# An antibody Fv against CD59

Let's begin with the surface our binder covers on CD59, a glycoprotein from Pongo abelii. It is a stretch of strands on the UPAR/Ly6 domain, bordered by loops and helices.

Here is the target: LQCYSCPNPTADCKTAVNCSSGFDACLITKAGLRVYNQCWKFEHCTFNEVTTRLKESELTYHCCKKDLCNINEQLENGGTSLS

And here is the starting Fv: VH: QVQLVQSGAEVKKPGASVKVSCKASGYTYTQLYMHWVRQAPGQGLEWMGRILIEAGIAKYAPRLQDRVTMTRDTSTSTVYMELSSLRSEDTAVYYCARGRNIFDAFAYWGQGTTVTVSS VL: DVVMTQSPLSLPVTLGQPASISCKSSQSADDPDERFTINWFQQRPGQSPRRLIYEITKRSSGVPDRFSGSGSGTDFTLKISRVEAEDVGVYYCMQESDTTLTFGQGTRLEIK

Structure prediction before any mutation:
Amino acid sequence: LQCYSCPNPTADCKTAVNCSSGFDACLITKAGLRVYNQCWKFEHCTFNEVTTRLKESELTYHCCKKDLCNINEQLENGGTSLS
Amino acid sequence: QVQLVQSGAEVKKPGASVKVSCKASGYTYTQLYMHWVRQAPGQGLEWMGRILIEAGIAKYAPRLQDRVTMTRDTSTSTVYMELSSLRSEDTAVYYCARGRNIFDAFAYWGQGTTVTVSS
Amino acid sequence: DVVMTQSPLSLPVTLGQPASISCKSSQSADDPDERFTINWFQQRPGQSPRRLIYEITKRSSGVPDRFSGSGSGTDFTLKISRVEAEDVGVYYCMQESDTTLTFGQGTRLEIK
Repeated sequence: LQCYSCPNPTADCKTAVNCSSGFDACLITKAGLRVYNQCWKFEHCTFNEVTTRLKESELTYHCCKKDLCNINEQLENGGTSLS
Repeated sequence: QVQLVQSGAEVKKPGASVKVSCKASGYTYTQLYMHWVRQAPGQGLEWMGRILIEAGIAKYAPRLQDRVTMTRDTSTSTVYMELSSLRSEDTAVYYCARGRNIFDAFAYWGQGTTVTVSS
Repeated sequence: DVVMTQSPLSLPVTLGQPASISCKSSQSADDPDERFTINWFQQRPGQSPRRLIYEITKRSSGVPDRFSGSGSGTDFTLKISRVEAEDVGVYYCMQESDTTLTFGQGTRLEIK
């Protein structure tokens, strides 16, 4: 799985990486004006896990399972639940 | 399609409180904010605050923070805004608004709830 | 707190002509103590508001490309390249920081 991954928050992360074994998702997070992009584990796609690991107290986030999906131009309905 | 359906119009006396509900239909996405925005008759928009639906964490406009409380009930996909110590200048249409995703905030708006504060 | 001032407050425009709405902030968007960005909203008569522009220049989903945003520092602009009848309504800029959001007072766009 490939994801965008940048070490510091940036509005336009363009660095693509191949995720290490065990990472089955891409994460994009918005904490105020800060935007984070990284490889992630889908089982950790929760508010508590994301806030703890990013050291942010308040944020919105989205996990996805396609190559390079963690960029805002590729987001549609930023999460469908309970269909 | 997501639809946001708000509770009905309210008439209140000064000093009372009002609690407006906003229910999402279609599907629920709890990683986003629900915003509340009000508009007094013939006036512009005023942001009141937001609640992060998953965590229940809210932030309020400084001007209102002593009188407004936002809560949610994830089991019913409903968010609430309560405004206390009502004054005549609180007469307004109250809107809830939610994003489509983390970048397309304010994509969905409720129909508005008219709150009239009169003696 | 940041104050957002719009001009003009009333904007009569001929169909097919361009329109430009200004929004000025009381503080710079690049102030290192409190950075912010700018959103633009449209409210058609009798309707709920709709976001047109976020992050100063980015169009929200489904917004026609005749709408564009620009600006920096304290000066921000919404432009409509060719006004259509459906563009009648009130336009608001909104400051967005990490903690608060603040609307401008609105600009009423009308067809002459």

Every structure and change in binding you will meet is computed rather than measured. Binder residues carry HC or LC, for heavy or light chain, and are numbered sequentially along each; unprefixed residues are the target's. Each design is made from, and compared with, the best so far, the parent sequence.

## The heavy-chain loops along the strands

We first change HC glutamine 31 to asparagine and HC phenylalanine 103 to leucine. Under these mutations, predicted affinity moves upward. HC Asn31 still rests against Tyr61 and adds a hydrogen bond to its backbone. HC Leu103 keeps Ile28, Lys30, Val35 and Asn72, giving up Leu75. The shorter amide may suit the strand's edge, but we cannot divide the credit. Both mutations carry forward.

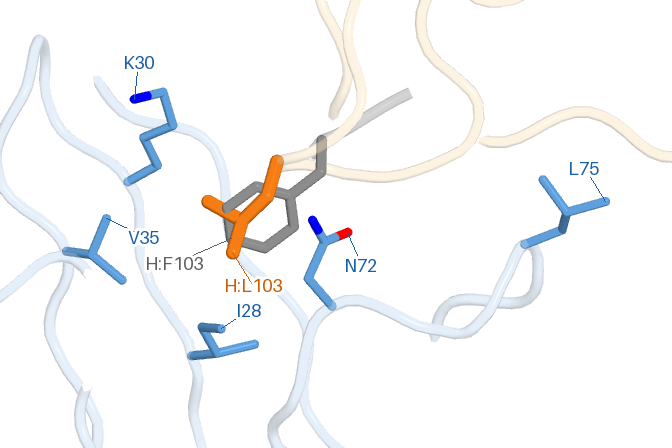
HC phenylalanine 103 (gray) to leucine (orange), with target Ile28, Lys30, Val35, Asn72 and Leu75 in blue. Throughout, dashed lines are the polar contacts of just the one model drawn; only those that persist from model to model count as bonds in the text.

Next come HC asparagine 31 to arginine and HC arginine 100 to leucine. This variant is predicted to engage CD59 far less strongly than the parent sequence. HC Arg100 had no stable contact, so suspicion falls on losing HC Asn31's hydrogen bond, but the new complex is too uncertain to tell.

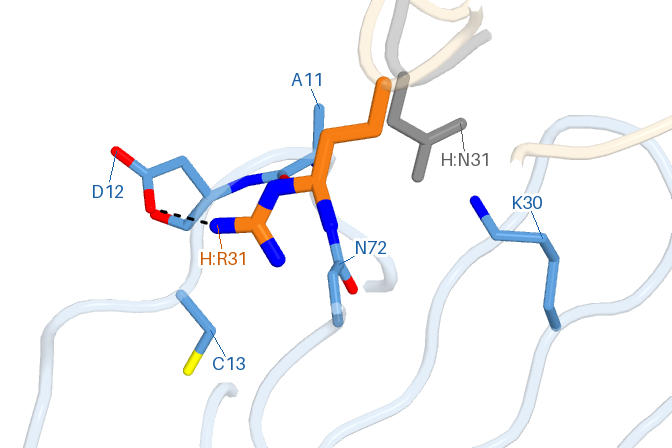
HC asparagine 31 to arginine near target Ala11, Asp12 and Lys30, with the old binder overlaid on the new pose.

Changing HC tyrosine 29 to asparagine and HC leucine 103 to tyrosine is a large loss for predicted binding. HC position 29 only grazes the target either way. HC Tyr103 keeps Val35 and Asn72 but loses Ile28 and Lys30, so a hydroxyl-bearing ring may fit this largely nonpolar patch poorly.

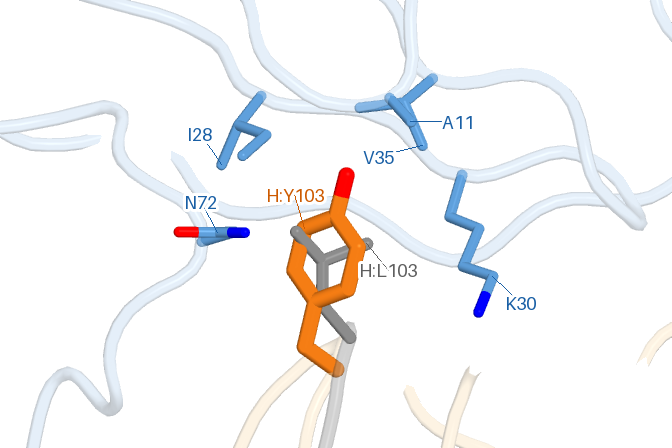
HC leucine 103 to tyrosine, with target Ile28, Lys30, Val35 and Asn72.

Now we alter HC tyrosine 33 to aspartate, and the modelled grip loosens. The tyrosine hydrogen-bonded to Glu58 and lay against both it and Thr60; aspartate merely brushes Thr60. HC Leu52 and HC Ile57 also leave Phe47. Plausibly, a negative charge is unwelcome beside Glu58.

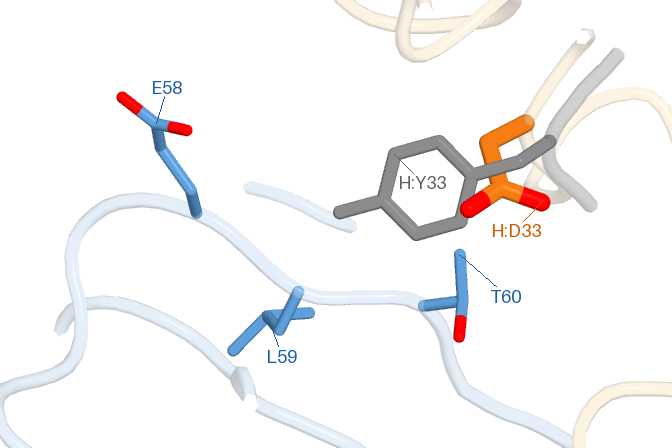
HC tyrosine 33 to aspartate, with target Glu58, Leu59 and Thr60.

With HC asparagine 101 to methionine, computed affinity moves downward. Asparagine hardly reached Asn72, whereas methionine lies against Asn72 and Glu76, and HC Arg100 gains a salt bridge to Glu76. HC Leu103, however, loses Ile28, which may matter more, though the contacts don't settle it.

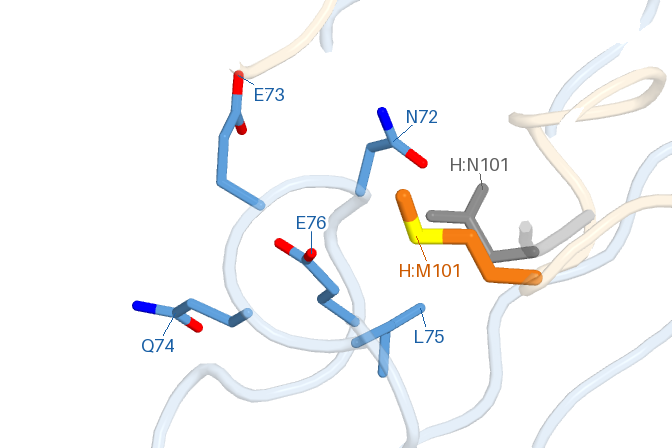
HC asparagine 101 to methionine, with target Asn72, Leu75 and Glu76.

## Around the target's Tyr61

Consider HC asparagine 31 to methionine, HC lysine 59 to tyrosine and HC isoleucine 102 to methionine. This design is expected to engage CD59 much more weakly than the parent sequence. It removes the amide bonded to Tyr61, a charge paired with Glu58, and a branched side chain seated against Ile28, Thr29, Thr60 and Tyr61. No reliable structure emerges to show which matters most.

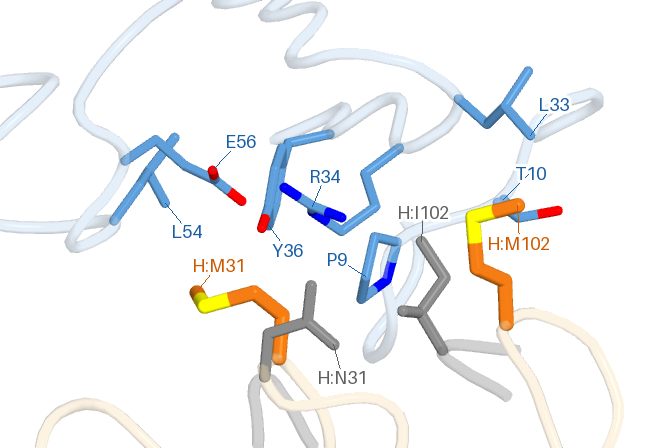
HC isoleucine 102 and HC asparagine 31, each to methionine, near target Leu33, Arg34 and Tyr36, with the old binder overlaid on the new pose.

On its own, HC asparagine 31 to phenylalanine is a large predicted loss. The ring touches Phe47 and Tyr61 but cannot make asparagine's bond to the backbone. Hydrogen bonds from HC Tyr33 to Glu58 and HC Glu54 to Tyr61 also disappear. Bulk here seems to disturb the surrounding polar contacts.

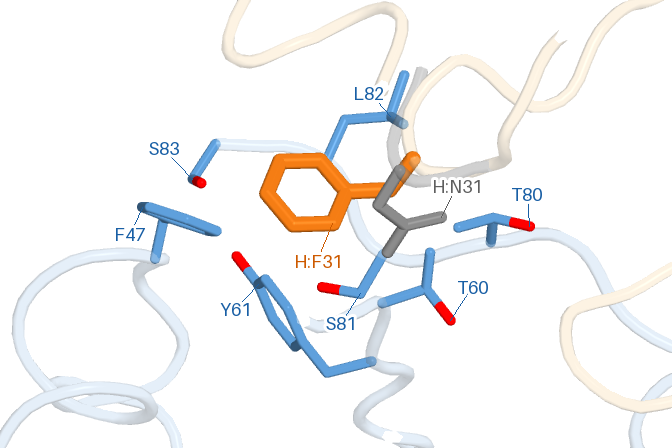
HC asparagine 31 to phenylalanine, with target Phe47, Thr60 and Tyr61.

## The strands and the C-terminal loop

Now we alter HC arginine 100 to isoleucine, HC aspartate 104 to arginine and LC phenylalanine 36 to valine. The predicted grip stays about as it was. Both heavy-chain positions acquire partners: HC Ile100 makes backbone hydrogen bonds with Asn77 and Gly78, and HC Arg104 bonds to Asn72. LC position 36 still just skims Leu33. HC Leu103 loses Ile28, perhaps offsetting the additions, and the parent sequence stands.

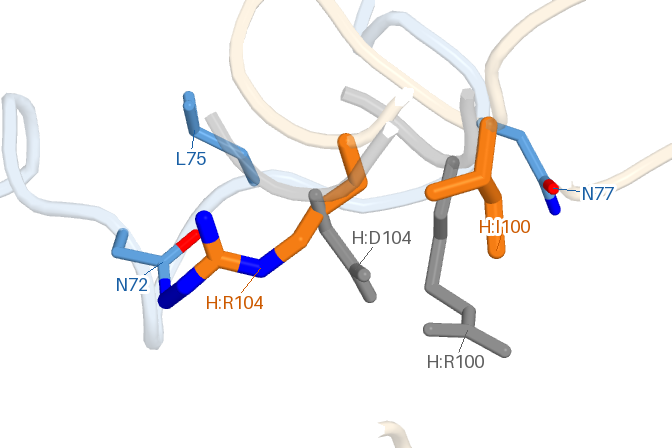
HC arginine 100 to isoleucine and HC aspartate 104 to arginine, with target Asn72, Leu75 and Asn77.

Under HC threonine 30 to serine, HC leucine 52 to histidine and HC isoleucine 102 to asparagine, predicted affinity falls sharply. HC Thr30 had no lasting partner, but HC Leu52 covered Phe47 and HC Ile102 sat on the strands. More polar side chains probably serve those surfaces badly, although the new contacts cannot be trusted.

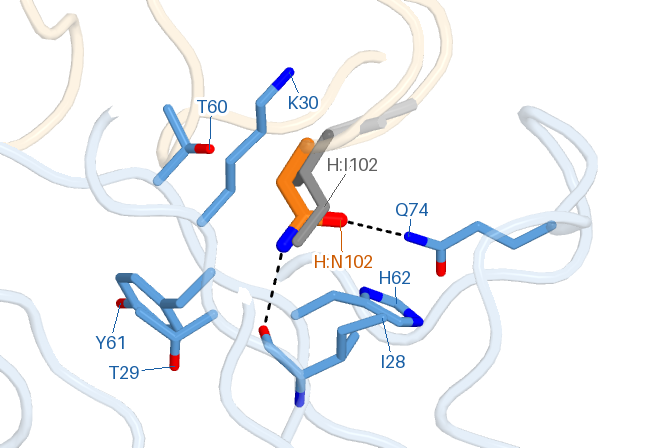
HC isoleucine 102 to asparagine, with target Ile28, Thr29, Thr60 and Tyr61.

Take HC tyrosine 29 to phenylalanine, HC asparagine 31 to glutamine and HC tyrosine 33 to serine. As modelled, this variant engages less strongly than the parent sequence. The binder shifts, and HC Gln31 meets Ser81 and Leu82 instead of Tyr61. HC Ser33 loses Glu58, and HC Phe29 loses a faint touch on Thr80. Trading strand contacts for a probably flexible tail may be a poor exchange.

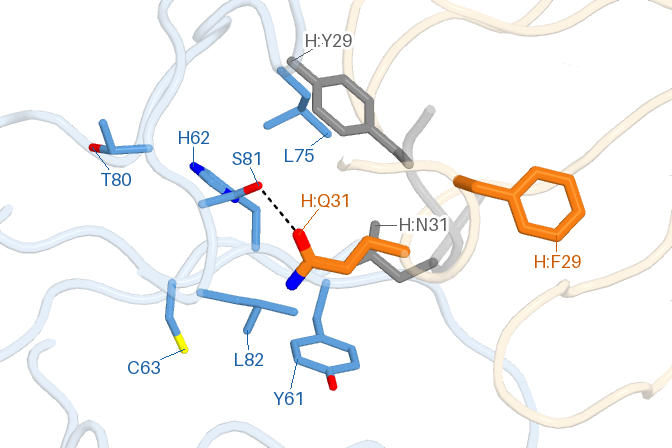
HC asparagine 31 to glutamine and HC tyrosine 29 to phenylalanine, with target Tyr61, Thr80, Ser81 and Leu82.

Together, HC tyrosine 29 to serine, HC isoleucine 102 to phenylalanine and HC leucine 103 to phenylalanine are a loss for computed binding. HC Ser29 meets Gly78, both rings reach Leu75, and HC Phe102 adds Lys30 and His62 while losing Thr29. Yet HC Ile57 leaves Phe47 and LC Glu96 leaves Leu33, so the extra bulk may unseat other loops.

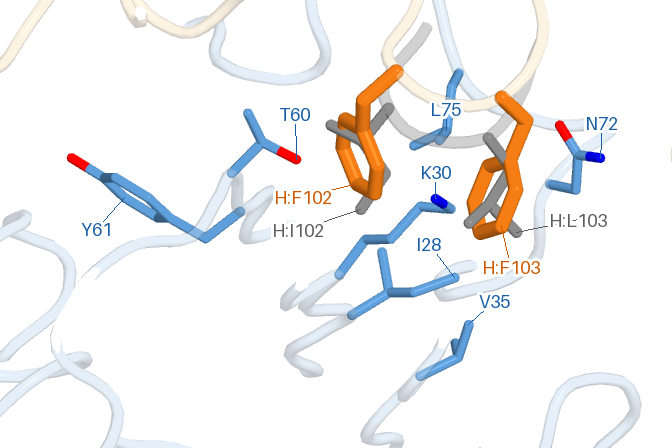
HC isoleucine 102 and HC leucine 103, each to phenylalanine, with target Ile28, Lys30, Tyr61 and Leu75.

## Around the target's Lys30, Thr80 and Glu58

We alter HC alanine 105 to glutamate, and the predicted grip tightens slightly. Alanine had no consistent contact, while the longer, acidic side chain forms a salt bridge with Lys30, as LC Glu96 now does too. Charge pairing is the likely benefit. This becomes the parent sequence.

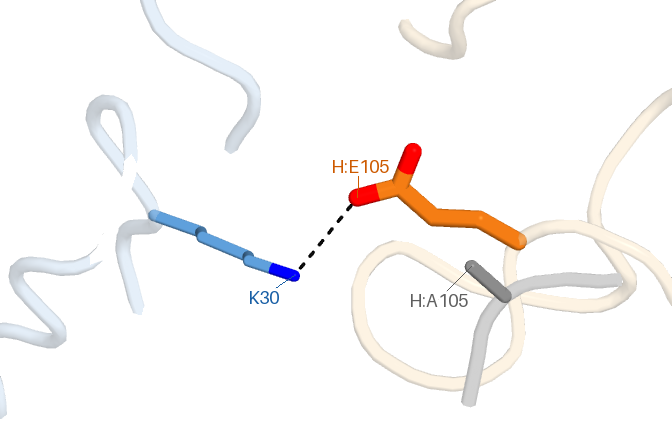
HC alanine 105 to glutamate, with target Lys30.

Under HC threonine 28 to alanine, computed affinity hardly moves. Alanine keeps the contact with Leu82, and its backbone hydrogen-bonds to Thr80, but HC Asn31 loses its bond to Tyr61. These effects may cancel, and the mutation is not kept.

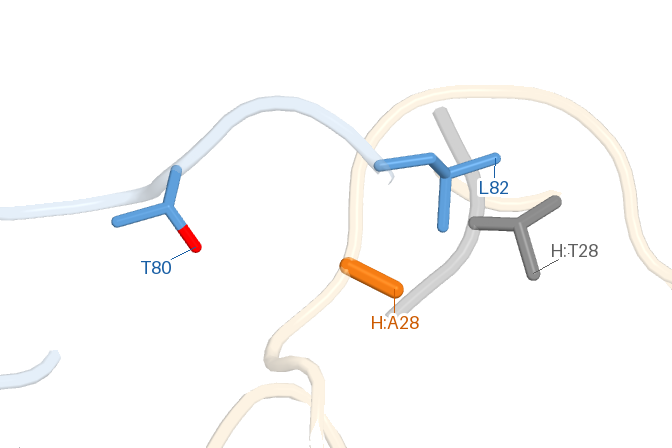
HC threonine 28 to alanine near target Thr80 and Leu82, with the old binder overlaid on the new pose.

Now take HC tyrosine 33 to threonine, LC alanine 29 to proline and LC leucine 101 to tyrosine. This design is predicted to engage CD59 more strongly than the parent sequence, and replaces it. HC Thr33 gives up Glu58 and scarcely reaches Thr60, while HC Leu52 moves from Phe47 to Glu58 and Leu59. Neither light-chain position holds the target before or after. The contacts don't explain the gain; loop shape or chain pairing might.

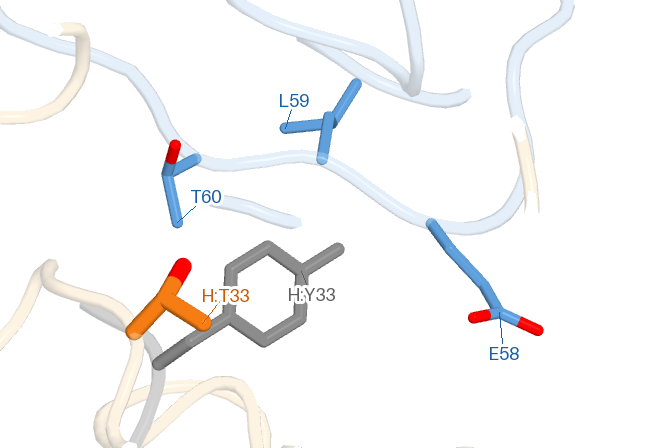
HC tyrosine 33 to threonine, with target Glu58, Leu59 and Thr60.

Combining HC arginine 50 to tyrosine, HC arginine 100 to leucine and HC isoleucine 102 to asparagine is a large predicted loss. In the parent sequence, HC Arg50 pairs with Glu58, HC Arg100 lies along Glu76 to Gly78, and HC Ile102 covers the strands. Losing charge and nonpolar packing together could explain it, but the variant cannot be placed reliably.

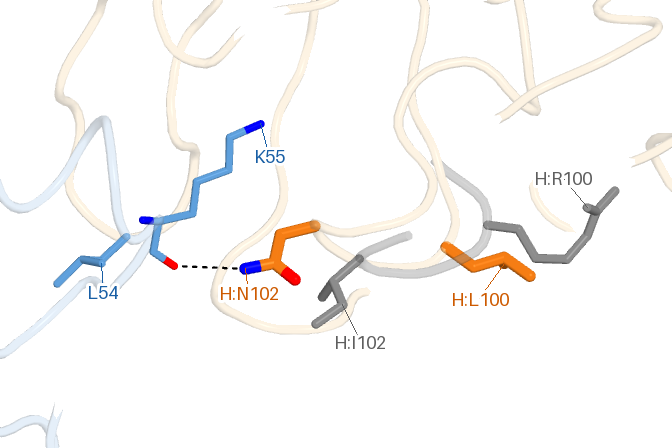
HC isoleucine 102 to asparagine and HC arginine 100 to leucine near target Leu54 and Lys55, with the old binder overlaid on the new pose.

## The whole interface

Our best design carries HC Asn31, HC Thr33, HC Leu103, HC Glu105, LC Pro29 and LC Tyr101. It is predicted to bind far better than the start, with moderate confidence in its modelled interface.

Here is its sequence: VH: QVQLVQSGAEVKKPGASVKVSCKASGYTYTNLTMHWVRQAPGQGLEWMGRILIEAGIAKYAPRLQDRVTMTRDTSTSTVYMELSSLRSEDTAVYYCARGRNILDEFAYWGQGTTVTVSS VL: DVVMTQSPLSLPVTLGQPASISCKSSQSPDDPDERFTINWFQQRPGQSPRRLIYEITKRSSGVPDRFSGSGSGTDFTLKISRVEAEDVGVYYCMQESDTTYTFGQGTRLEIK

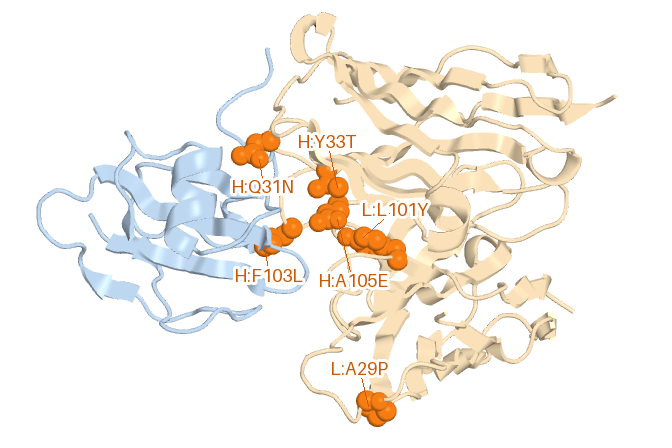
The final complex, with CD59 pale blue, the binder pale orange and side chains that differ from the start as orange spheres.

So what does CD59 want? On the strands around Ile28 and Val35, the predictions favor branched, nonpolar side chains, HC Ile102 and HC Leu103, with the short amide of HC Asn31 at Tyr61's backbone. Around these, they favor complementary charges: HC Arg50 and HC Lys59 for Glu58, HC Glu105 and LC Glu96 for Lys30, and the never-varied LC Asp98 for Arg34.

They disfavor phenylalanine at HC 31, aspartate at HC 33 and methionine at HC 101. Polar or aromatic replacements at HC 102 and HC 103 also look unhelpful, though we see those only alongside other mutations. And they give little reason to chase extra contacts on the C-terminal loop at the expense of those on the strands.